# Mutating a nanobody against a Chloroflexota Hpt domain

An aspartate stands out on the helical surface of the target, an Hpt domain-containing protein from a Chloroflexota bacterium. It lies beside a patch of aromatic and aliphatic side chains, and the starting nanobody surrounds it with polar groups. Every structure and outcome here is computed, and none comes from a binding experiment.

Target sequence: MPLDHSALEKYREFMGEDADAFIADLVQTFLTSAPKALEEMKTLLASEKRAEFVRAAHTLKSNSATVGANELRQLCEMMERQGNTVDAAALGTLLAQAVQEYQQAQNDLKALLGK

Starting nanobody: DVQLVESGGGLVQAGGSLRVSCAASGRTSDLGGMGWFRQAPGKEREFVAAINLLSGNTYYADSVKGRFTISRDSAKNTVYLQMNSLKPEDTAVYYCAASRSFADIIRSRKLPEFYWGQGTQVTVSS

Modelled complex:
């Protein structure tokens, strides 16, 4: 699914002259932190640290919403809600889907920055 | 959990300067943003300044640009707000805020993962 451009465009109204720099800052921060968060979530799941997994899912959900990566946001919401109740195999499937959705969001966000 | 403790508030004459500090403790290593808000009597809490803890970039409300500076002591998880050229309209309780998501600081919505300090009073007399 493509990015929801309206998520980032809201900041143009709020930030005025600083909007382009602020949006670039948000996008670059996401591109740096999200792959690290996904790798951390893999480790937390493998070591059965479910509370930490849920907290990481919550943070990635919010960061995904910020940049308009709504498919990744939805997967993070599922992992957040289910992280203490479903088995490791089910969470692993959701996490694999989130990695795939991140790759699509990464491509879209890099194209946005190249403009 | 993150706990935020503000300090450095007080009474200052118009045109003067004051620095307030916010010490963050607890689970601070994954914070994405910190910032300052203020609330004058009878008014809504308003954004003052924020720092992206990952990039180091800083952002300010128009009313304080050029007069206030937010900074961070990277070794201690402390942020500062240096307030220069203070005016009576800067009188407020100043609240420190933190979030694991930097953008949440800017949006300042009622989010469950948004941490607030208890505030420090700044009073600017004419």
């Amino acid at each position: 699914m493509p990015l929801d451009h309206s998520a980032l465009e809201k900041y143009r109204e709020f930030m005025g002259e600083d909007a382009d720099a602020f949006i670039a800052d948000l996008v670059q921060t996401f591109l740096t932190s999200a792959p690290k968060a996904l790798e951390e979530m893999k480790t937390l799941l493998a070591s059965e640290k479910r509370a930490e997994f849920v907290r990481a899912a919550h943070t990635l959900k919010s960061n995904s919403a910020t940049v308009g990566a709504n498919e990744l946001r939805q997967l993070c919401e599922m992992m957040e809600r289910q992280g203490n109740t479903v088995d490791a195999a089910a969470l692993g499937t959701l996490l694999a889907q989130a990695v795939q959705e991140y790759q699509q969001a990464q491509n879209d966000l890099k194209a946005l920055l190249g403009k | 959990d993150v706990q935020l403790v503000e300090s450095g508030g007080g009474l200052v004459q118009a045109g003067g300067s004051l620095r307030v500090s916010c010490a963050a403790s607890g689970r601070t290593s994954d914070l994405g943003g910190m910032g300052w808000f203020r609330q004058a009597p009878g008014k809504e809490r308003e954004f003052v300044a924020a720092i992206n803890l990952l990039s180091g970039n800083t952002y300010y409300a128009d009313s304080v640009k050029g007069r206030f500076t937010i900074s961070r002591d990277s070794a201690k998880n402390t942020v500062y707000l240096q307030m220069n050229s203070l005016k009576p309209e800067d009188t407020a309780v100043y609240y420190c805020a933190a979030s694991r998501s930097f953008a949440d600081i800017i949006r300042s919505r009622k989010l469950p993962e948004f941490y607030w300090g208890q505030g420090t009073q700044v009073t600017v007399s004419s």

Residues are numbered sequentially along each chain, not by an antibody scheme. The aspartate is target Asp25, which initially hydrogen-bonds with Asn52, Ser55, Asn57 and Tyr59 of the binder's CDR2. CDR3 covers target Tyr11, Phe14, Phe22 and Leu26 and reaches the stretch from Arg55 to Thr66. Each candidate is made from the best design so far, called the incumbent.

## Ala103Trp

Ala103Trp is predicted to weaken binding. In CDR3, the alanine rests against target Thr66. The tryptophan keeps that contact, adds a hydrogen bond to the same threonine and spreads over target Leu26, Thr29 and Asn63. These added contacts do not explain the decline, though fitting so large a ring may strain the loop. The starting design remains the incumbent.

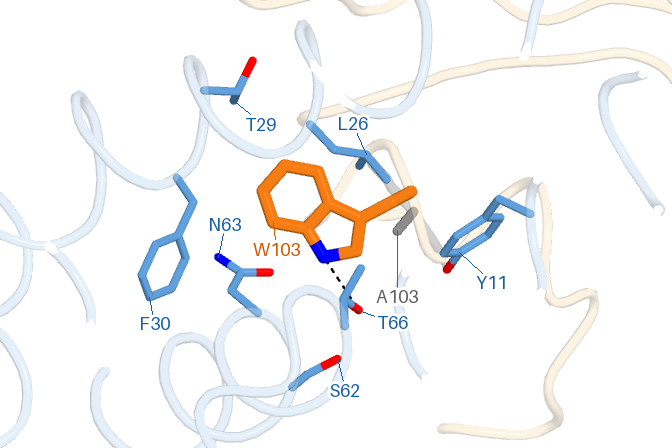
Ala103Trp is shown with the old side chain in gray, the new one in orange and target residues, including Leu26, Thr29, Asn63 and Thr66, in blue. Dashes in these pictures mark polar contacts in a single prediction; the text counts only contacts that most of the models share.

## Arg100Asp + Arg107Met

With Arg100Asp + Arg107Met, both in CDR3, predicted affinity increases. Binder Arg100 lies against target Thr59 and Arg55, placing like charges close together, whereas the aspartate only grazes His58, Thr59 and Asn63. At position 107, methionine gives up the arginine's hydrogen bond to target Tyr11 but still touches that ring, and it also reaches Lys10 and Phe14.

Nearby, binder Ser101 loses its hydrogen bond to target Asn63, Ala103 leaves Thr66, and Ile106 leaves Phe14. Less charge repulsion and better nonpolar packing could each outweigh these losses, but their shares cannot be separated. Both mutations are carried forward.

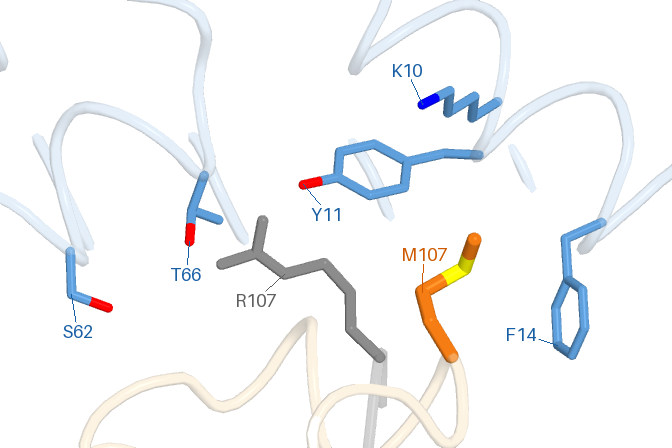
Arg107Met is shown with target Lys10, Tyr11 and Phe14.

## Phe102Tyr

Predicted binding is stronger with Phe102Tyr. In the incumbent, this CDR3 phenylalanine leans on target Phe22, while the tyrosine engages both Phe22 and Leu26. Binder Ala103 also gains contact with Phe22, and Asp100 forms a hydrogen bond to target Ser62. Binder Tyr59 exchanges its Phe22 contact and Asp25 hydrogen bond for contact with target Asp18.

The new hydroxyl has no evident hydrogen-bond partner on the target, so the benefit may come from how the ring and its loop settle. This candidate becomes the incumbent.

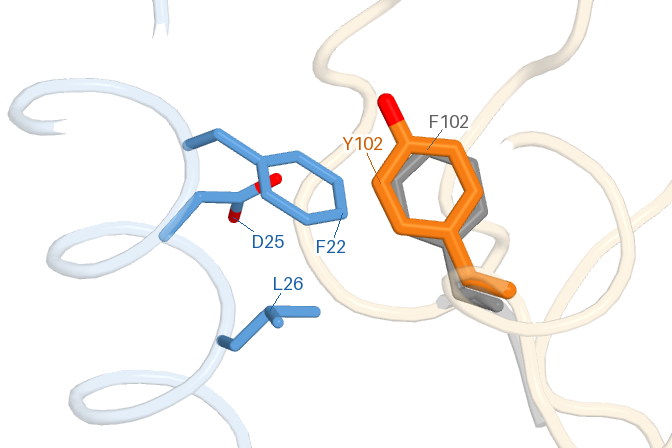
Phe102Tyr is shown beside target Phe22, Asp25 and Leu26.

## Ala103Trp alongside Tyr102

On the new incumbent, Ala103Trp is predicted to weaken binding greatly. The alanine now nestles among target Tyr11, Phe22 and Leu26, and with tryptophan the nanobody cannot be placed reliably. A space that suits a methyl group probably has no room for an indole. Tryptophan fares poorly in both backgrounds, and Ala103 stays.

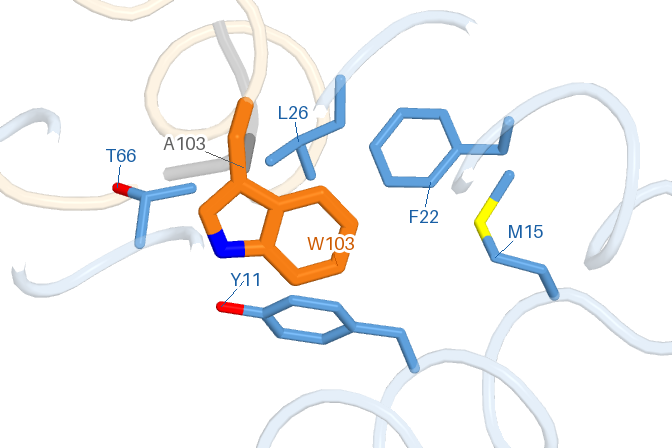
Ala103Trp is shown among target Tyr11, Met15, Phe22, Leu26 and Thr66.

## Tyr59Asp

Predicted affinity decreases sharply with Tyr59Asp. The CDR2 tyrosine lies across target Met15 and Asp18, but the short aspartate hardly reaches Met15. Losing the ring's packing surface is a likely cause, and a negative charge near target Asp18 and Asp25 may add to the cost. The incumbent is unchanged.

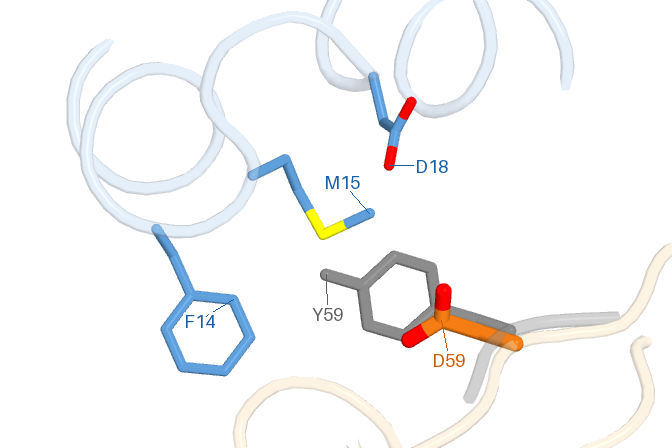
Tyr59Asp is shown near target Phe14, Met15 and Asp18.

## Ser55Asp + Tyr59Asn

Predicted binding is much weaker with the CDR2 pair Ser55Asp + Tyr59Asn. In the incumbent, Ser55 hydrogen-bonds to target Asp25 and Tyr59 covers Met15 and Asp18. The candidate has no dependable bound arrangement, so its own contacts are unknown.

Aspartate at 55 would replace a hydrogen-bond donor with a carboxylate facing another carboxylate. Asparagine at 59 is neutral but, like aspartate there, lacks the ring. Either change could be responsible, and neither is kept.

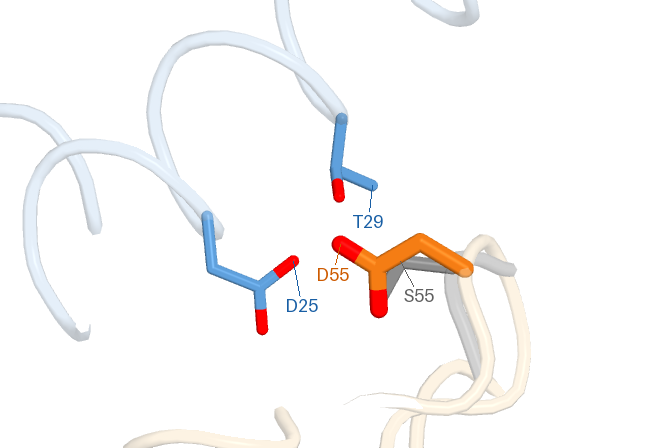
Ser55Asp is shown near target Asp25 and Thr29, with the candidate laid onto the incumbent's pose.

## Asn52Leu + Asn57Ser

Asn52Leu + Asn57Ser brings a large decrease in predicted affinity. Binder Asn52 links CDR2 to target Asp25 and Thr29 through hydrogen bonds, which leucine cannot make, and the new side chain merely brushes Asp25 and Leu26. Serine at 57 preserves the hydrogen bond to Asp25 but loses the asparagine's packing against it.

Binder Tyr59 returns to target Phe22 and Asp25, Tyr102 trades Phe22 for Thr29, and Asp100 loses its bond to Ser62. Removing a polar partner from Asp25 plausibly hurts, although neither mutation is tested alone. The incumbent stands.

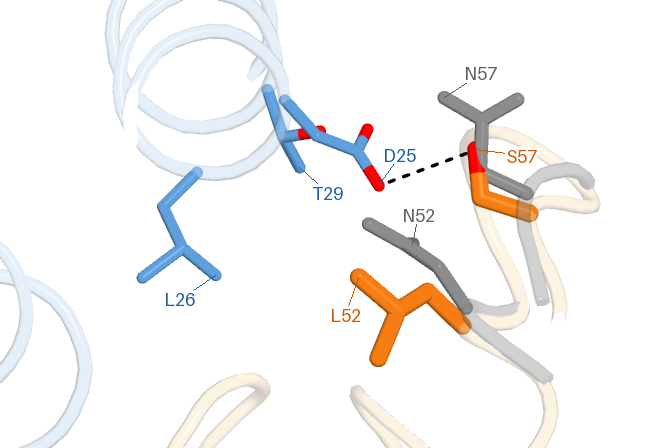
Asn52Leu + Asn57Ser is shown with target Asp25, Leu26 and Thr29.

## Met107Pro

Met107Pro is predicted to weaken binding. The CDR3 methionine spans target Tyr11 and Phe14, whereas proline holds only Phe14. The nanobody shifts, and although binder Tyr59 gains contact with target Phe22 and Asp25, Tyr102 comes off Phe22 and Asp100 off Ser62. Proline's short reach and constrained backbone may both keep the loop from lying well on the aromatic patch. Met107 is retained.

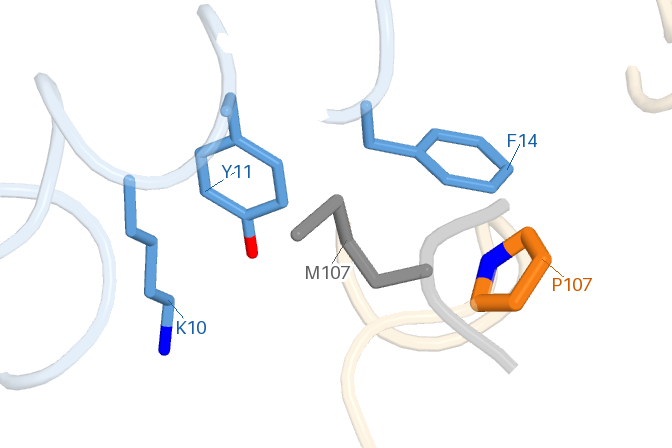
Met107Pro is shown beside target Lys10, Tyr11 and Phe14.

## Arg109His

Predicted affinity is essentially unchanged by Arg109His. This CDR3 arginine makes only glancing contact with target Tyr11, and the histidine has no consistent partner on the target. Binder Ala103 loses contact with target Phe22 at no apparent cost. Position 109 seems peripheral, and with nothing gained, the incumbent keeps its arginine.

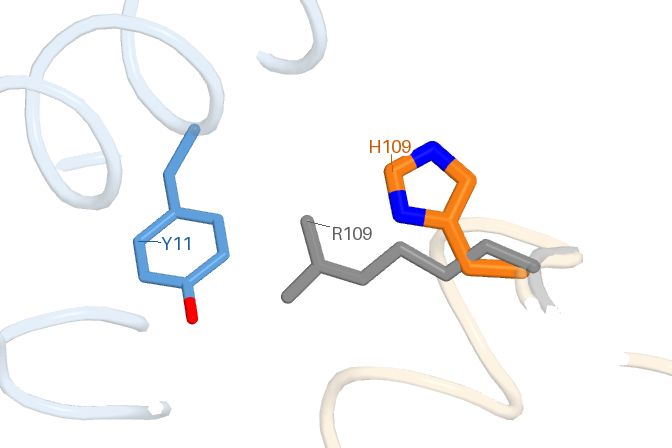
Arg109His is shown with target Tyr11.

## Asn52Val + Leu54Phe

Asn52Val + Leu54Phe is predicted to weaken binding severely. In CDR2, valine forfeits the hydrogen bonds from Asn52 to target Asp25 and Thr29. Leu54 sits on target Thr29, but the larger phenylalanine lands farther along, on Thr32 and Lys36.

The pose moves, breaking the bond from binder Ser55 to Asp25 and taking Tyr59 from target Met15 and Asp18 to Phe22 and Asp25. Both candidates with a nonpolar residue at 52 fare badly, which suggests that the amide matters, though each carries another mutation. The pair is dropped.

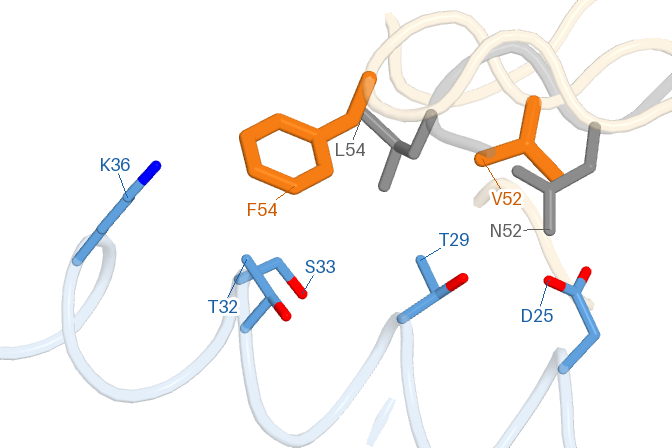
Asn52Val + Leu54Phe is shown with target Asp25, Thr29, Thr32 and Lys36.

## Asp30Glu + Ser55Gln

With Asp30Glu + Ser55Gln, predicted binding is far weaker. In the incumbent, Asp30 of CDR1 only skims target Arg55 and Thr59, while Ser55 of CDR2 bonds to Asp25. The candidate's placement is too uncertain to assign contacts.

Glutamine can donate a hydrogen bond but may be too long for the spacing that serine fits. A need for a small, neutral donor would also agree with the Ser55Asp candidate, but a cost from Glu30 cannot be excluded. Neither mutation goes forward.

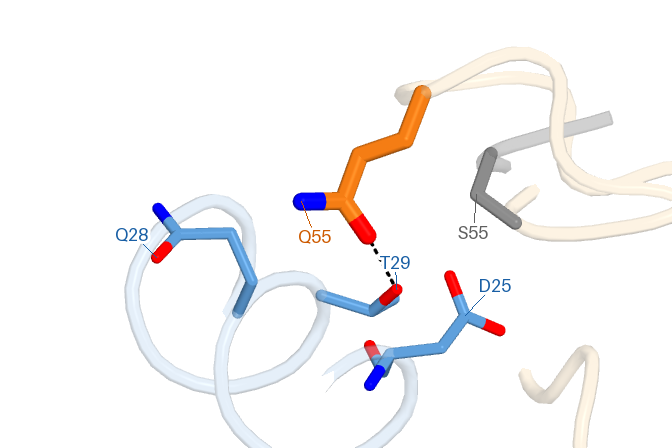
Ser55Gln is shown near target Asp25, Gln28 and Thr29.

## Ser101Ala + Ile106Val

Ser101Ala + Ile106Val is predicted to strengthen binding. Both mutations trim CDR3 side chains. Ser101 lightly touches target Ser62 and Thr66, and alanine does much the same while also grazing Asn63. Ile106 contacts target Met15 and Phe22, and valine keeps only Phe22. Binder Asp100 loses its hydrogen bond to Ser62.

The contacts offer no clear reason for the gain, although smaller side chains may let the loop sit more comfortably. The two mutations enter the incumbent together.

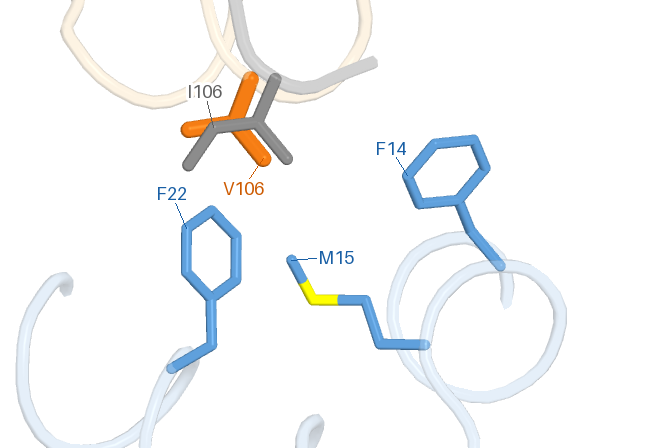
Ile106Val is shown beside target Phe14, Met15 and Phe22.

## Val106Asn

Predicted affinity decreases steeply with Val106Asn. The CDR3 valine rests on target Phe22. With asparagine, the nanobody adopts a different pose, in which position 106 has only faint contact with target Met1. Isoleucine and valine both offer Phe22 a hydrocarbon surface, whereas an amide probably costs too much to bury there without a hydrogen-bond partner. Val106 stays.

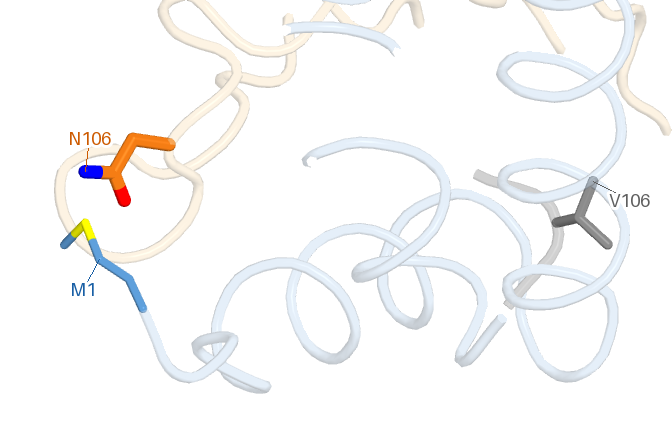
Val106Asn is shown with target Met1, with the incumbent laid onto the candidate's pose.

## Met107Leu

Predicted binding is weaker with Met107Leu. Both CDR3 side chains contact target Tyr11 and Phe14, so their direct partners do not account for the difference. Binder Ala103, however, loses contact with target Tyr11 and Phe22. Flexible, unbranched methionine may conform to the rings in a way that neither leucine nor proline can, leaving the rest of the loop seated. The incumbent keeps Met107.

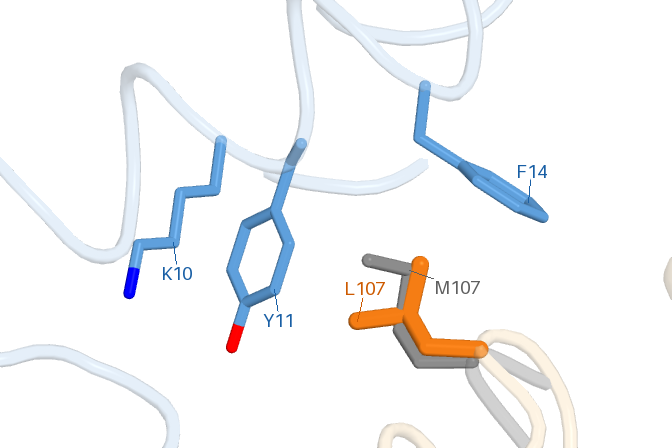
Met107Leu is shown with target Lys10, Tyr11 and Phe14.

## Tyr102Asp

Tyr102Asp is predicted to weaken binding drastically. The CDR3 tyrosine covers target Phe22 and Leu26, and no trustworthy pose emerges with aspartate. Both phenylalanine and tyrosine fit this position, so the likely problem is replacing an aromatic ring with a small, charged group against a hydrophobic surface. The mutation is discarded.

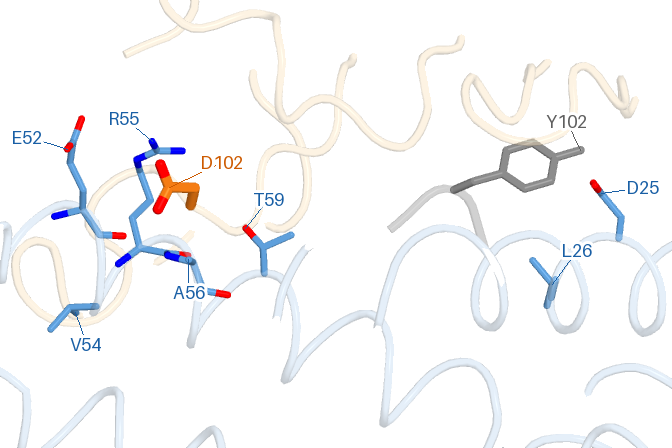
Tyr102Asp is shown with target residues including Asp25, Leu26, Arg55 and Thr59, with the candidate laid onto the incumbent's pose.

## Arg100Asp + Ser101Ala + Phe102Tyr + Ile106Val + Arg107Met

The best design overall carries these five mutations, all in CDR3. Its predicted binding is much stronger than that of the starting nanobody, and its interface is modelled with confidence.

Final nanobody: DVQLVESGGGLVQAGGSLRVSCAASGRTSDLGGMGWFRQAPGKEREFVAAINLLSGNTYYADSVKGRFTISRDSAKNTVYLQMNSLKPEDTAVYYCAASDAYADIVMSRKLPEFYWGQGTQVTVSS

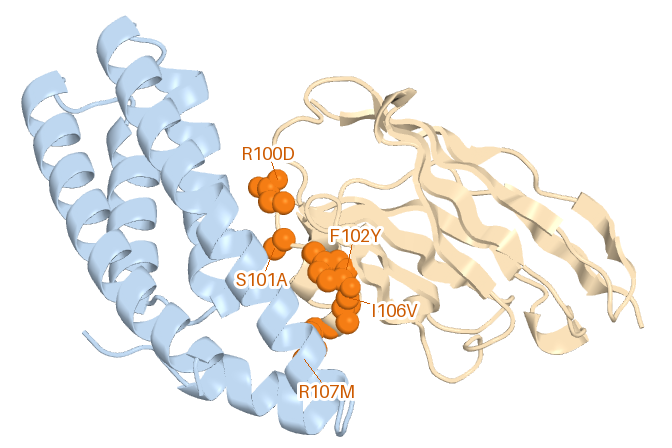
The whole final complex is shown with the target in pale blue, the binder in pale orange and the side chains that differ from the start as orange spheres.

## What this target wants from a binder

Around target Asp25, the predictions favor compact, neutral hydrogen-bond donors: binder Asn52, Ser55 and Asn57, with Leu54 alongside on target Thr29. The evidence here comes from paired mutations, so it supports the group more firmly than any one member. Binder Tyr59 supplies a ring for target Met15 and Asp18, and framework Lys65, though untested, forms a salt bridge with Asp18.

Over target Tyr11, Phe14, Phe22 and Leu26, they favor a closely fitted, largely nonpolar CDR3 surface: tyrosine at 102, a small alanine at 103, valine at 106 (introduced together with Ala101) and flexible methionine at 107. Near target Arg55, less positive charge appears preferable. In the final model, binder Asp100 hydrogen-bonds to target Thr59 and Asp30 forms a salt bridge with Arg55, although binder Arg27 remains close to that like charge.

The predictions argue against tryptophan at 103, small polar or acidic residues at 59, aspartate at 102, asparagine at 106, proline or leucine at 107, and disturbing the donors around target Asp25.